The target is a cytoplasmic protein from Bacillota.

Target sequence: MMEYIKAHKYSSNHRNQLLRDKKCGCFYCLKIFSPKEIVDWVEDIGGTGICPYCGTDSIISESSGYQITKEFLIEMKNYWFNKNNNE

Starting antibody Fv, numbered sequentially along each chain: VH: QVQLVESGPEMRKPGESLKISCKTSGYTFTFFEIAWVRQLPGKGLQWMGIIDPEDGDTRYHPSVQGHVTMSTDSSLTTAYLQWSSLKASDTGIYYCARVILSSSGELKITSWGQGTLVTVSS VL: DIQLTQSPDSLAVSLGERATINCKSSQSLLEPDLEVNLLAWYQHKSGQPPKLLFFWASQRASGVSDRFSGSGSGTDFTLTIDNLQAEDVALYYCQHSDSKPINFGQGTKLEIK

Predicted complex (target, then binder):
Amino acid sequence: MMEYIKAHKYSSNHRNQLLRDKKCGCFYCLKIFSPKEIVDWVEDIGGTGICPYCGTDSIISESSGYQITKEFLIEMKNYWFNKNNNE
Amino acid sequence: QVQLVESGPEMRKPGESLKISCKTSGYTFTFFEIAWVRQLPGKGLQWMGIIDPEDGDTRYHPSVQGHVTMSTDSSLTTAYLQWSSLKASDTGIYYCARVILSSSGELKITSWGQGTLVTVSS
Amino acid sequence: DIQLTQSPDSLAVSLGERATINCKSSQSLLEPDLEVNLLAWYQHKSGQPPKLLFFWASQRASGVSDRFSGSGSGTDFTLTIDNLQAEDVALYYCQHSDSKPINFGQGTKLEIK
Repeated sequence: MMEYIKAHKYSSNHRNQLLRDKKCGCFYCLKIFSPKEIVDWVEDIGGTGICPYCGTDSIISESSGYQITKEFLIEMKNYWFNKNNNE
Repeated sequence: QVQLVESGPEMRKPGESLKISCKTSGYTFTFFEIAWVRQLPGKGLQWMGIIDPEDGDTRYHPSVQGHVTMSTDSSLTTAYLQWSSLKASDTGIYYCARVILSSSGELKITSWGQGTLVTVSS
Repeated sequence: DIQLTQSPDSLAVSLGERATINCKSSQSLLEPDLEVNLLAWYQHKSGQPPKLLFFWASQRASGVSDRFSGSGSGTDFTLTIDNLQAEDVALYYCQHSDSKPINFGQGTKLEIK
């Protein structure tokens, strides 16, 4: 399974991780930012951050173990958001 | 805090026009779509349609296509649901809802308005 | 479009007992990459907006009592309410959406027997 597929599980129920991390990124709008900027949440039990720049639930952070780079976020975007549109 | 506040109850006769509103606050209006969901007497919840405030892209449920119009005003952070000619069968409760596009492919409802009662009778 | 059919249409259950509501979809709701079922449950009490109970079939929403549970996969799903309380009297809906229309089941009315 490709790393950008496996990484998706770290984009939900992650309030505790986001509270501890210094860097996160959105794989819809490709912004990289501090988790402290997150002010809106899907109210599941674990808390899912909503991107403050685009409004999607597409944030991954350092605690995922993946590098938070624009290149990696682009791979995630292409797989998770563009797979139906590109076909 | 995210809020969706709908306009108050409406009484109308068949054939009259009506525009109800859903005023939003506490978030960036153009980042989220607005869905309308109704409950007709003795029926369950029915999705009516969804509108993207950024570009006005709108999708209607076939049962209301051509009968209602959805619109937004970004300067007022308000969504609207409008009839040019009401029918008695339009009597019901109308909810607006804030929707996000999820990376799971879902449209997730994150917030609801309180509902607008629309009564259409002779 | 995906159709959701609930059963029963109405249900009367004694206080303290178990209520069971079923939802069947016309197509599988399993998302294969995430291995989750894209089904939500809502509670709708008169005079209030709908309240989310579960998403992904079994993941509890914030503030939902542990007397409620969601289960099932593929096309068959169940909402279970244990130790039924008077405040549980409501309409219950299953709901599914993808990047397409939002679909609700026809609803199940739960009453105290």

All structures and binding outcomes here are computed predictions, untested by experiment.

## Variant 1: heavy-chain 110

Change: T to D at heavy-chain position 110. Predicted effect on the binder's hold on the target: far looser. T110, in CDR-H3, has no stable contact with the target, and with D110 the antibody cannot be placed reliably, so contacts do not explain the loss. The starting design remains the current lead.

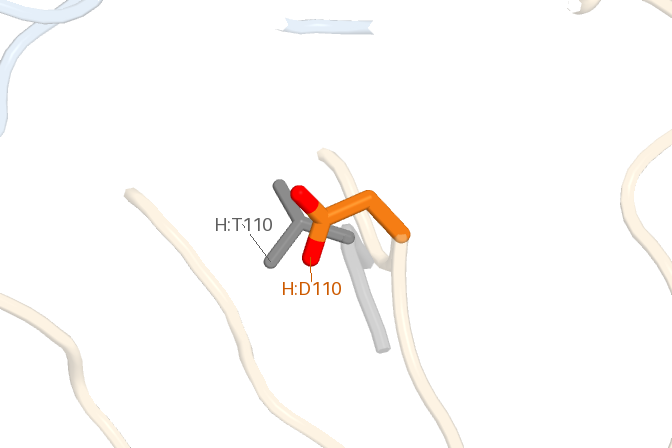
T to D at heavy-chain 110, overlaid on the earlier pose, with the old side chain gray and the new orange; target residues, blue in close-ups, are too distant to appear. Throughout, dashed lines are the polar contacts of just the one model drawn; the text goes by what most predictions agree on, which may be fewer bonds.

## Variant 2: light-chain 61

With A to P at light-chain position 61, the modelled complex seems more tightly bound. A61, in CDR-L2, only grazes target E43, whereas P61 rests against target D44. Light-chain S62 leaves target E43 to hydrogen-bond with the backbone of target I45, and light-chain F55 replaces R60 against that isoleucine. Proline restricts the backbone and may steady this arrangement. This variant becomes the current lead.

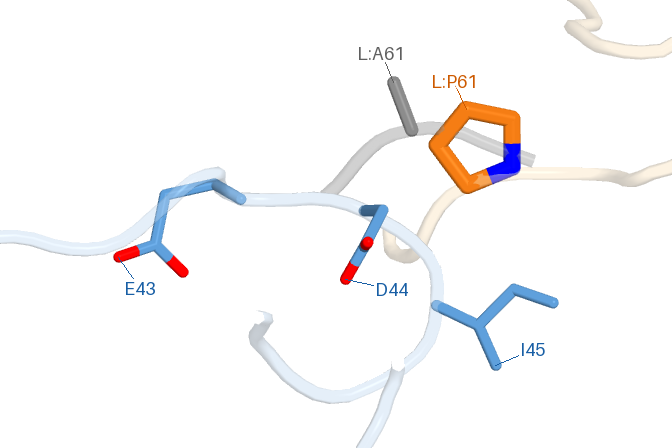
A to P at light-chain 61, with target E43, D44 and I45.

## Variant 3: light-chain 62

Changing S to W at light-chain position 62 produces weaker predicted binding. The serine's hydrogen bond to the backbone of target I45 disappears, and the tryptophan merely brushes target D44 and I45. The large ring apparently finds too little surface to compensate, and S62 stays.

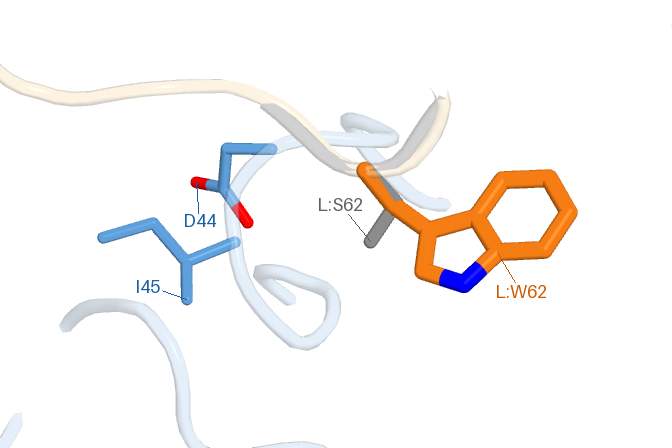
S to W at light-chain 62, with target D44 and I45.

## Variant 4: heavy-chain 103

For S to R at heavy-chain position 103, affinity is estimated to be far lower than that of the current lead. S103, in CDR-H3, hydrogen-bonds to target H8, lies against target F27 and F81, and bonds through its backbone to target D57. The arginine variant has no dependable binding geometry, perhaps because so long a side chain cannot fit here. S103 is kept.

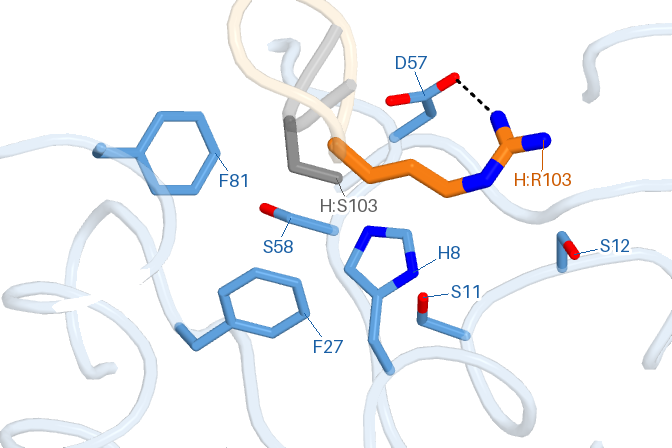
S to R at heavy-chain 103, among target residues including H8, F27, D57 and F81.

## Variant 5: heavy-chain 101 and light-chain 38

Once L is changed to K at heavy-chain position 101 and L to F at light-chain position 38, the binder is expected to grip the target more tightly than the current lead does. Heavy-chain L101 skims target T56 and D57, and K101 does the same while just reaching G55. Light-chain 38 has no consistent target contact before or after.

Elsewhere, heavy-chain S103 gains a hydrogen bond to target D57, while light-chain E31 loses its salt bridge to target K83 and light-chain S62 its bond to target I45. Lysine may suit the acidic neighborhood of D57, and phenylalanine may support the loops from within, but their contributions cannot be separated. Both are carried forward.

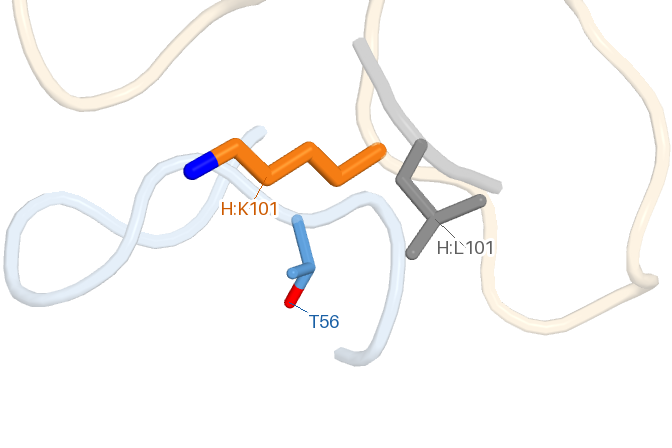
L to K at heavy-chain 101, with target T56.

## Variant 6: heavy-chain 103

Changing S to T at heavy-chain position 103 is predicted to weaken binding greatly. Threonine preserves the hydrogen bond to target H8 and the packing against F27 and F81, but loses every hydrogen bond to target D57. Its extra methyl group probably prevents the loop from seating as it does with serine. The change is dropped.

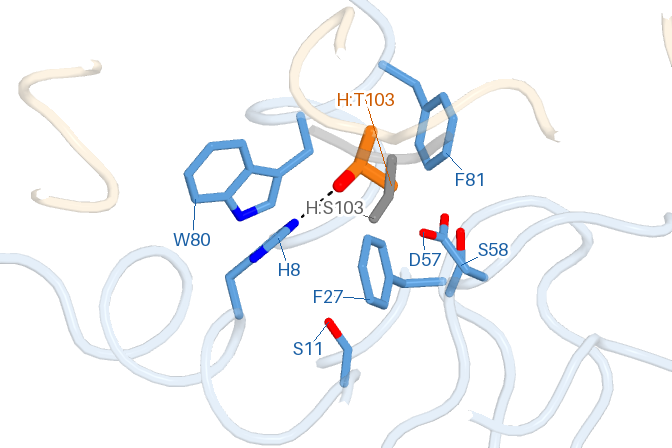
S to T at heavy-chain 103, among target residues including H8, F27, D57 and F81.

## Variant 7: heavy-chain 101

Change: K to H at heavy-chain position 101. Predicted effect on the binder's hold: neither tighter nor looser. Lysine's glancing contacts with target G55, T56 and D57 shrink to a light touch on D57. Histidine is mostly neutral, so a full positive charge appears unnecessary here. The current lead keeps K101.

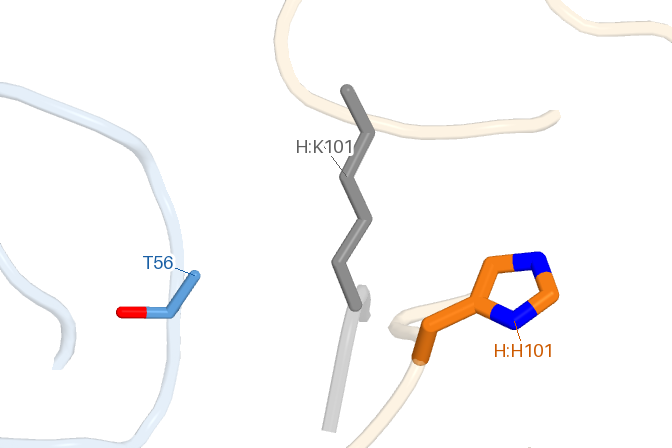
K to H at heavy-chain 101, with target T56.

## Variant 8: light-chain 33

With D to L at light-chain position 33, the modelled complex seems more loosely bound. D33, in CDR-L1, sits against target I5, Y79 and W80, hydrogen-bonds to Y79 and forms a salt bridge with target K83. Leucine retains only the packing against Y79, and light-chain F55 also parts from target I45. Despite its aromatic rings, this patch seems to reward a carboxylate over a hydrocarbon of similar shape. D33 stays.

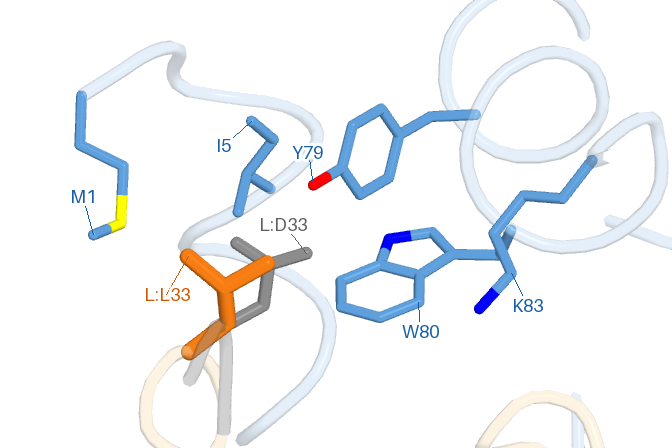
D to L at light-chain 33, with target M1, I5, Y79, W80 and K83.

## Variant 9: heavy-chain 110

Changing T to D at heavy-chain position 110, now in the current lead, produces tighter predicted binding. T110 scarcely reaches target V42, whereas D110 settles against it. Heavy-chain T28 gains side-chain and backbone hydrogen bonds to target D40, and heavy-chain F31 meets target P52. In exchange, heavy-chain R98 loses its salt bridge to D40, and heavy-chain F32 and I100 leave target G55 and I50, respectively.

The new carboxylate may draw R98 away and free D40 for T28. The same change is strongly unfavorable in the starting design, so its effect evidently depends on the changes adopted since. This variant becomes the current lead.

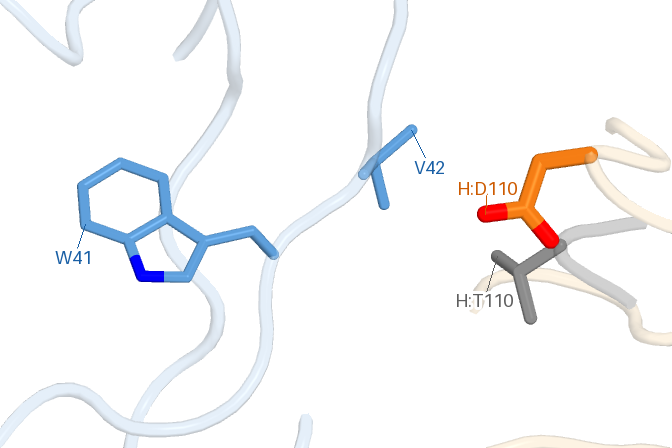
T to D at heavy-chain 110, with target W41 and V42.

## Variant 10: light-chain 55

For F to L at light-chain position 55, affinity is estimated to be close to that of the current lead. Either side chain at this framework position lies against target I45, and in the variant light-chain Q59 and P61 join it there. A nonpolar contact seems sufficient without an aromatic ring. F55 is retained.

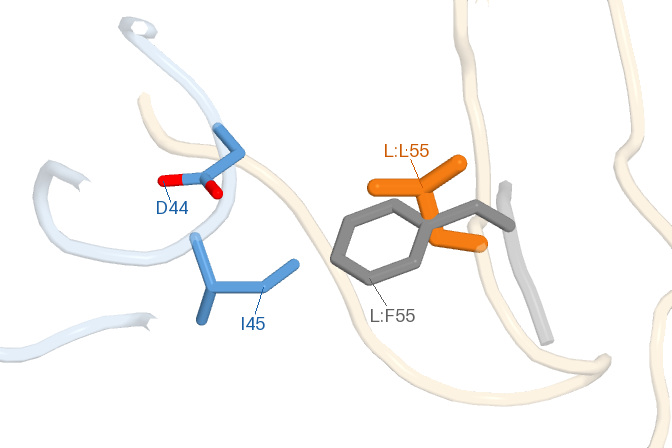
F to L at light-chain 55, with target D44 and I45.

## Variant 11: light-chain 61

Once P is changed back to A at light-chain position 61, the binder is expected to grip more loosely than the current lead does. A faint contact with target D44 gives way to a faint one with I45, and light-chain F55 loses its packing against I45. New links from heavy-chain K108 to target D44 and heavy-chain D110 to target E43 do not make up the difference. As in variant 2, proline seems to help by positioning its neighbors, and it stays.

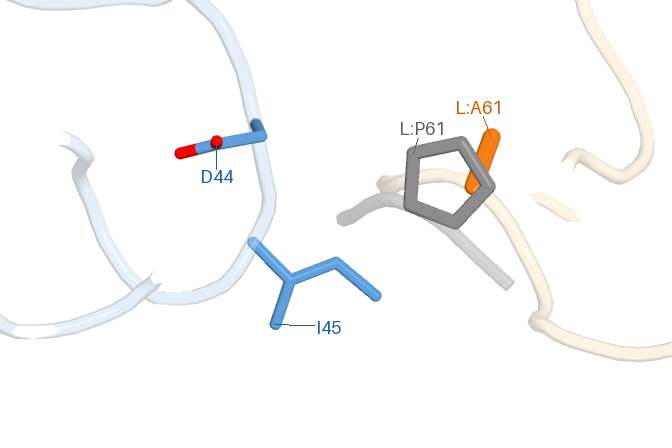
P to A at light-chain 61, with target D44 and I45.

## Variant 12: light-chain 33

Changing D to K at light-chain position 33 is predicted to weaken binding. Lysine still lies against target Y79 and W80, and hydrogen-bonds to target N86 and the Y79 backbone. However, the salt bridges from light-chain D33 and E31 to target K83 are both lost. Together with the leucine result, this suggests that pairing with K83 from position 33 matters. The change is dropped.

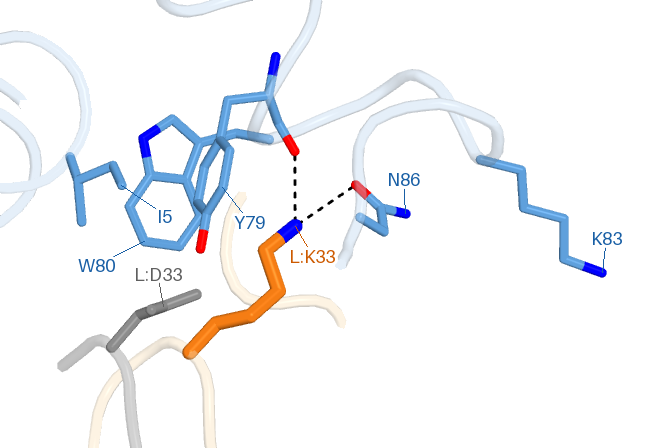
D to K at light-chain 33, with target I5, Y79, W80, K83 and N86.

## Variant 13: heavy-chain 98 and 104

Changes: R to G at heavy-chain position 98 and S to D at heavy-chain position 104. Predicted effect on the binder's hold: far looser. In the current lead, R98 hydrogen-bonds to the backbone of target W41, and S104 grazes target H8. The variant yields no reliable complex to inspect. Glycine could loosen the base of CDR-H3, or aspartate could be repelled by the acidic target surface, but neither is tested alone. Both are discarded.

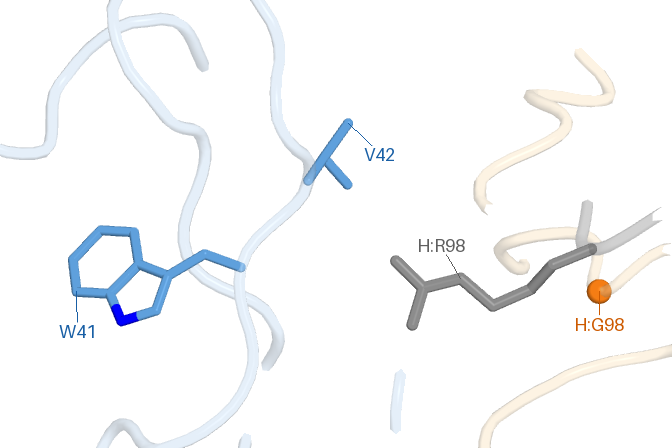
R to G at heavy-chain 98, with target W41 and V42.

## Variant 14: heavy-chain 28

With T to K at heavy-chain position 28, the modelled complex seems much more loosely bound. T28, in CDR-H1, holds target D40 through side-chain and backbone hydrogen bonds, while lysine makes no lasting target contact. Heavy-chain R98 and D110 also release target W41 and V42. A short, well-placed hydroxyl apparently serves this aspartate better than an opposite charge on a long, flexible chain. T28 stays.

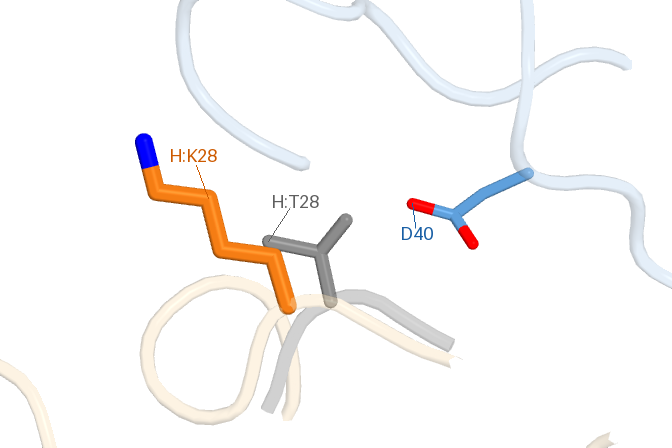
T to K at heavy-chain 28, with target D40.

## Variant 15: light-chain 31

Changing E to R at light-chain position 31 leaves predicted binding essentially unaltered. E31 is again paired with target K83 in the current lead, whereas arginine only brushes target W80. Light-chain D33 also loses its salt bridge to K83 and its contact with target I5. The contacts do not explain why these losses are tolerated, which cautions against attributing the position 33 results to a salt bridge alone. E31 is retained.

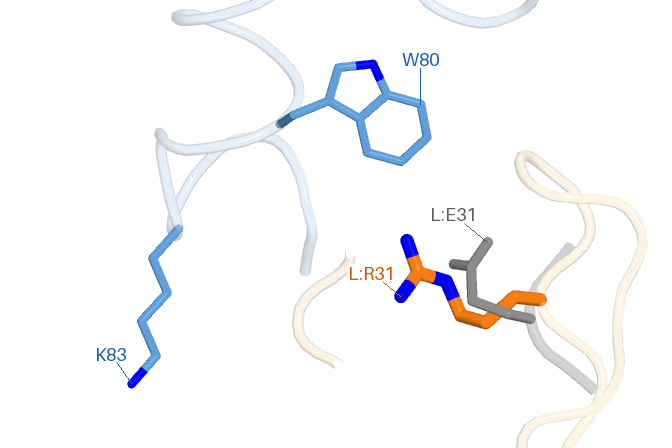
E to R at light-chain 31, with target W80 and K83.

## Variant 16: heavy-chain 103 and 110

For S to P at heavy-chain position 103 with D to H at heavy-chain position 110, affinity is estimated to be far below that of the current lead. Proline lies against target H8, F27 and F81 but, lacking both a hydroxyl and a backbone NH, makes none of serine's hydrogen bonds. H110 keeps the contact with target V42 and adds a bond to the W41 backbone. Target D40 switches from heavy-chain T28 back to R98. Either change could contribute to the loss, and neither is kept.

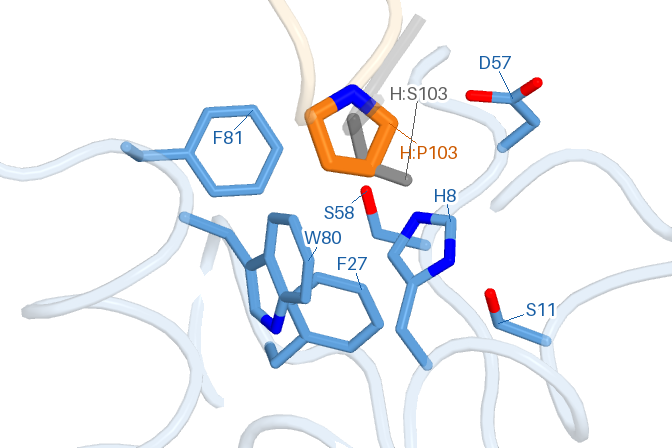
S to P at heavy-chain 103, among target residues including H8, F27, D57 and F81.

## Variant 17: heavy-chain 32 and 110

Once F is changed to Y at heavy-chain position 32 and D to S at heavy-chain position 110, the binder is expected to grip far more loosely than the current lead does. F32 rests against target D40 and I50; tyrosine keeps I50 and hydrogen-bonds to D40. S110 loses touch with target V42, and D40 again trades heavy-chain T28 for R98. This switch also accompanies the removal of D110 in variant 16, suggesting that the aspartate supports the T28 bonds, although tyrosine may compete for D40 too. Both changes are dropped.

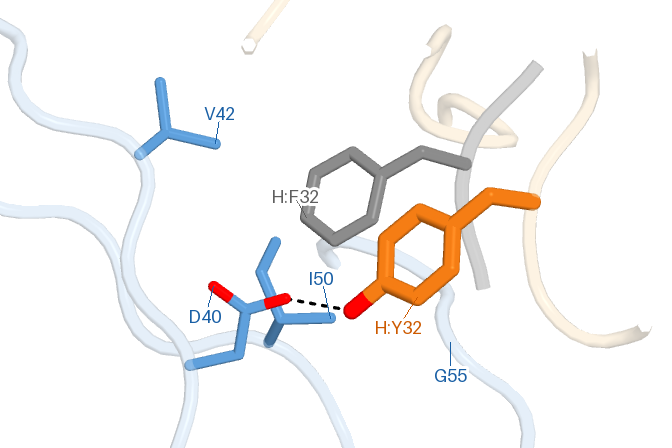
F to Y at heavy-chain 32, with target D40, V42, I50 and G55.

## Variant 18: heavy-chain 103

Changing S to H at heavy-chain position 103 is predicted to weaken binding greatly. Histidine reproduces serine's hydrogen bonds to target H8 and D57 and its packing against F27 and F81, so its own contacts do not explain the loss. Nearby, heavy-chain I100 leaves D57, and heavy-chain K101 loses its contact with target T56 and its backbone bond to D57, although heavy-chain S102 and D110 gain bonds. The ring may fit only by displacing the adjoining loop. S103 stays.

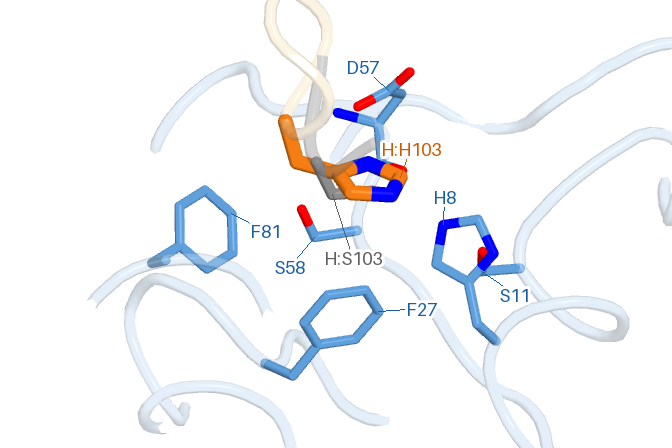
S to H at heavy-chain 103, among target residues including H8, F27, D57 and F81.

## What the predictions favor

The best design overall is variant 9, predicted to bind far better than the starting antibody. It carries L to K at position 101 and T to D at position 110 in the heavy chain, and L to F at position 38 and A to P at position 61 in the light chain.

Final sequence: VH: QVQLVESGPEMRKPGESLKISCKTSGYTFTFFEIAWVRQLPGKGLQWMGIIDPEDGDTRYHPSVQGHVTMSTDSSLTTAYLQWSSLKASDTGIYYCARVIKSSSGELKIDSWGQGTLVTVSS VL: DIQLTQSPDSLAVSLGERATINCKSSQSLLEPDLEVNFLAWYQHKSGQPPKLLFFWASQRPSGVSDRFSGSGSGTDFTLTIDNLQAEDVALYYCQHSDSKPINFGQGTKLEIK

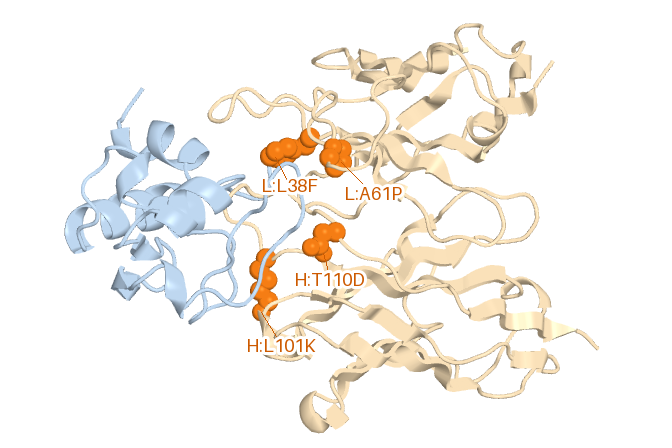
The whole final complex, with the target pale blue, the binder pale orange and side chains that differ from the start as orange spheres.

The clearest preference is for serine at heavy-chain 103, small enough to sit against target F27 and F81 while bonding to H8 and D57. Arginine, threonine and histidine each sharply reduce predicted binding, as does a double change that includes proline. The predictions also favor the short hydroxyl of heavy-chain T28 at target D40, with aspartate at heavy-chain 110 against target V42, although that aspartate helps only in the already modified antibody. Around these, heavy-chain F31 and F32 lay aromatic rings on target I50 and P52 to G55, and heavy-chain R98 bonds to the target W41 backbone.

In the light chain, the predictions favor aspartate at 33, facing target Y79, W80 and K83, beside L34, which lies against target H8 and W80. They also favor proline at 61 and a nonpolar side chain at 55 against target I45. Light-chain 31 and 55 and heavy-chain 101 each tolerate an alternative.

The changes to avoid are added bulk at heavy-chain 103, lysine at heavy-chain 28, leucine or lysine at light-chain 33, tryptophan at light-chain 62, and glycine at heavy-chain 98 combined with aspartate at 104. Although the site is rich in aspartates, the predictions reward well-placed hydrogen bonds more consistently than added positive charge.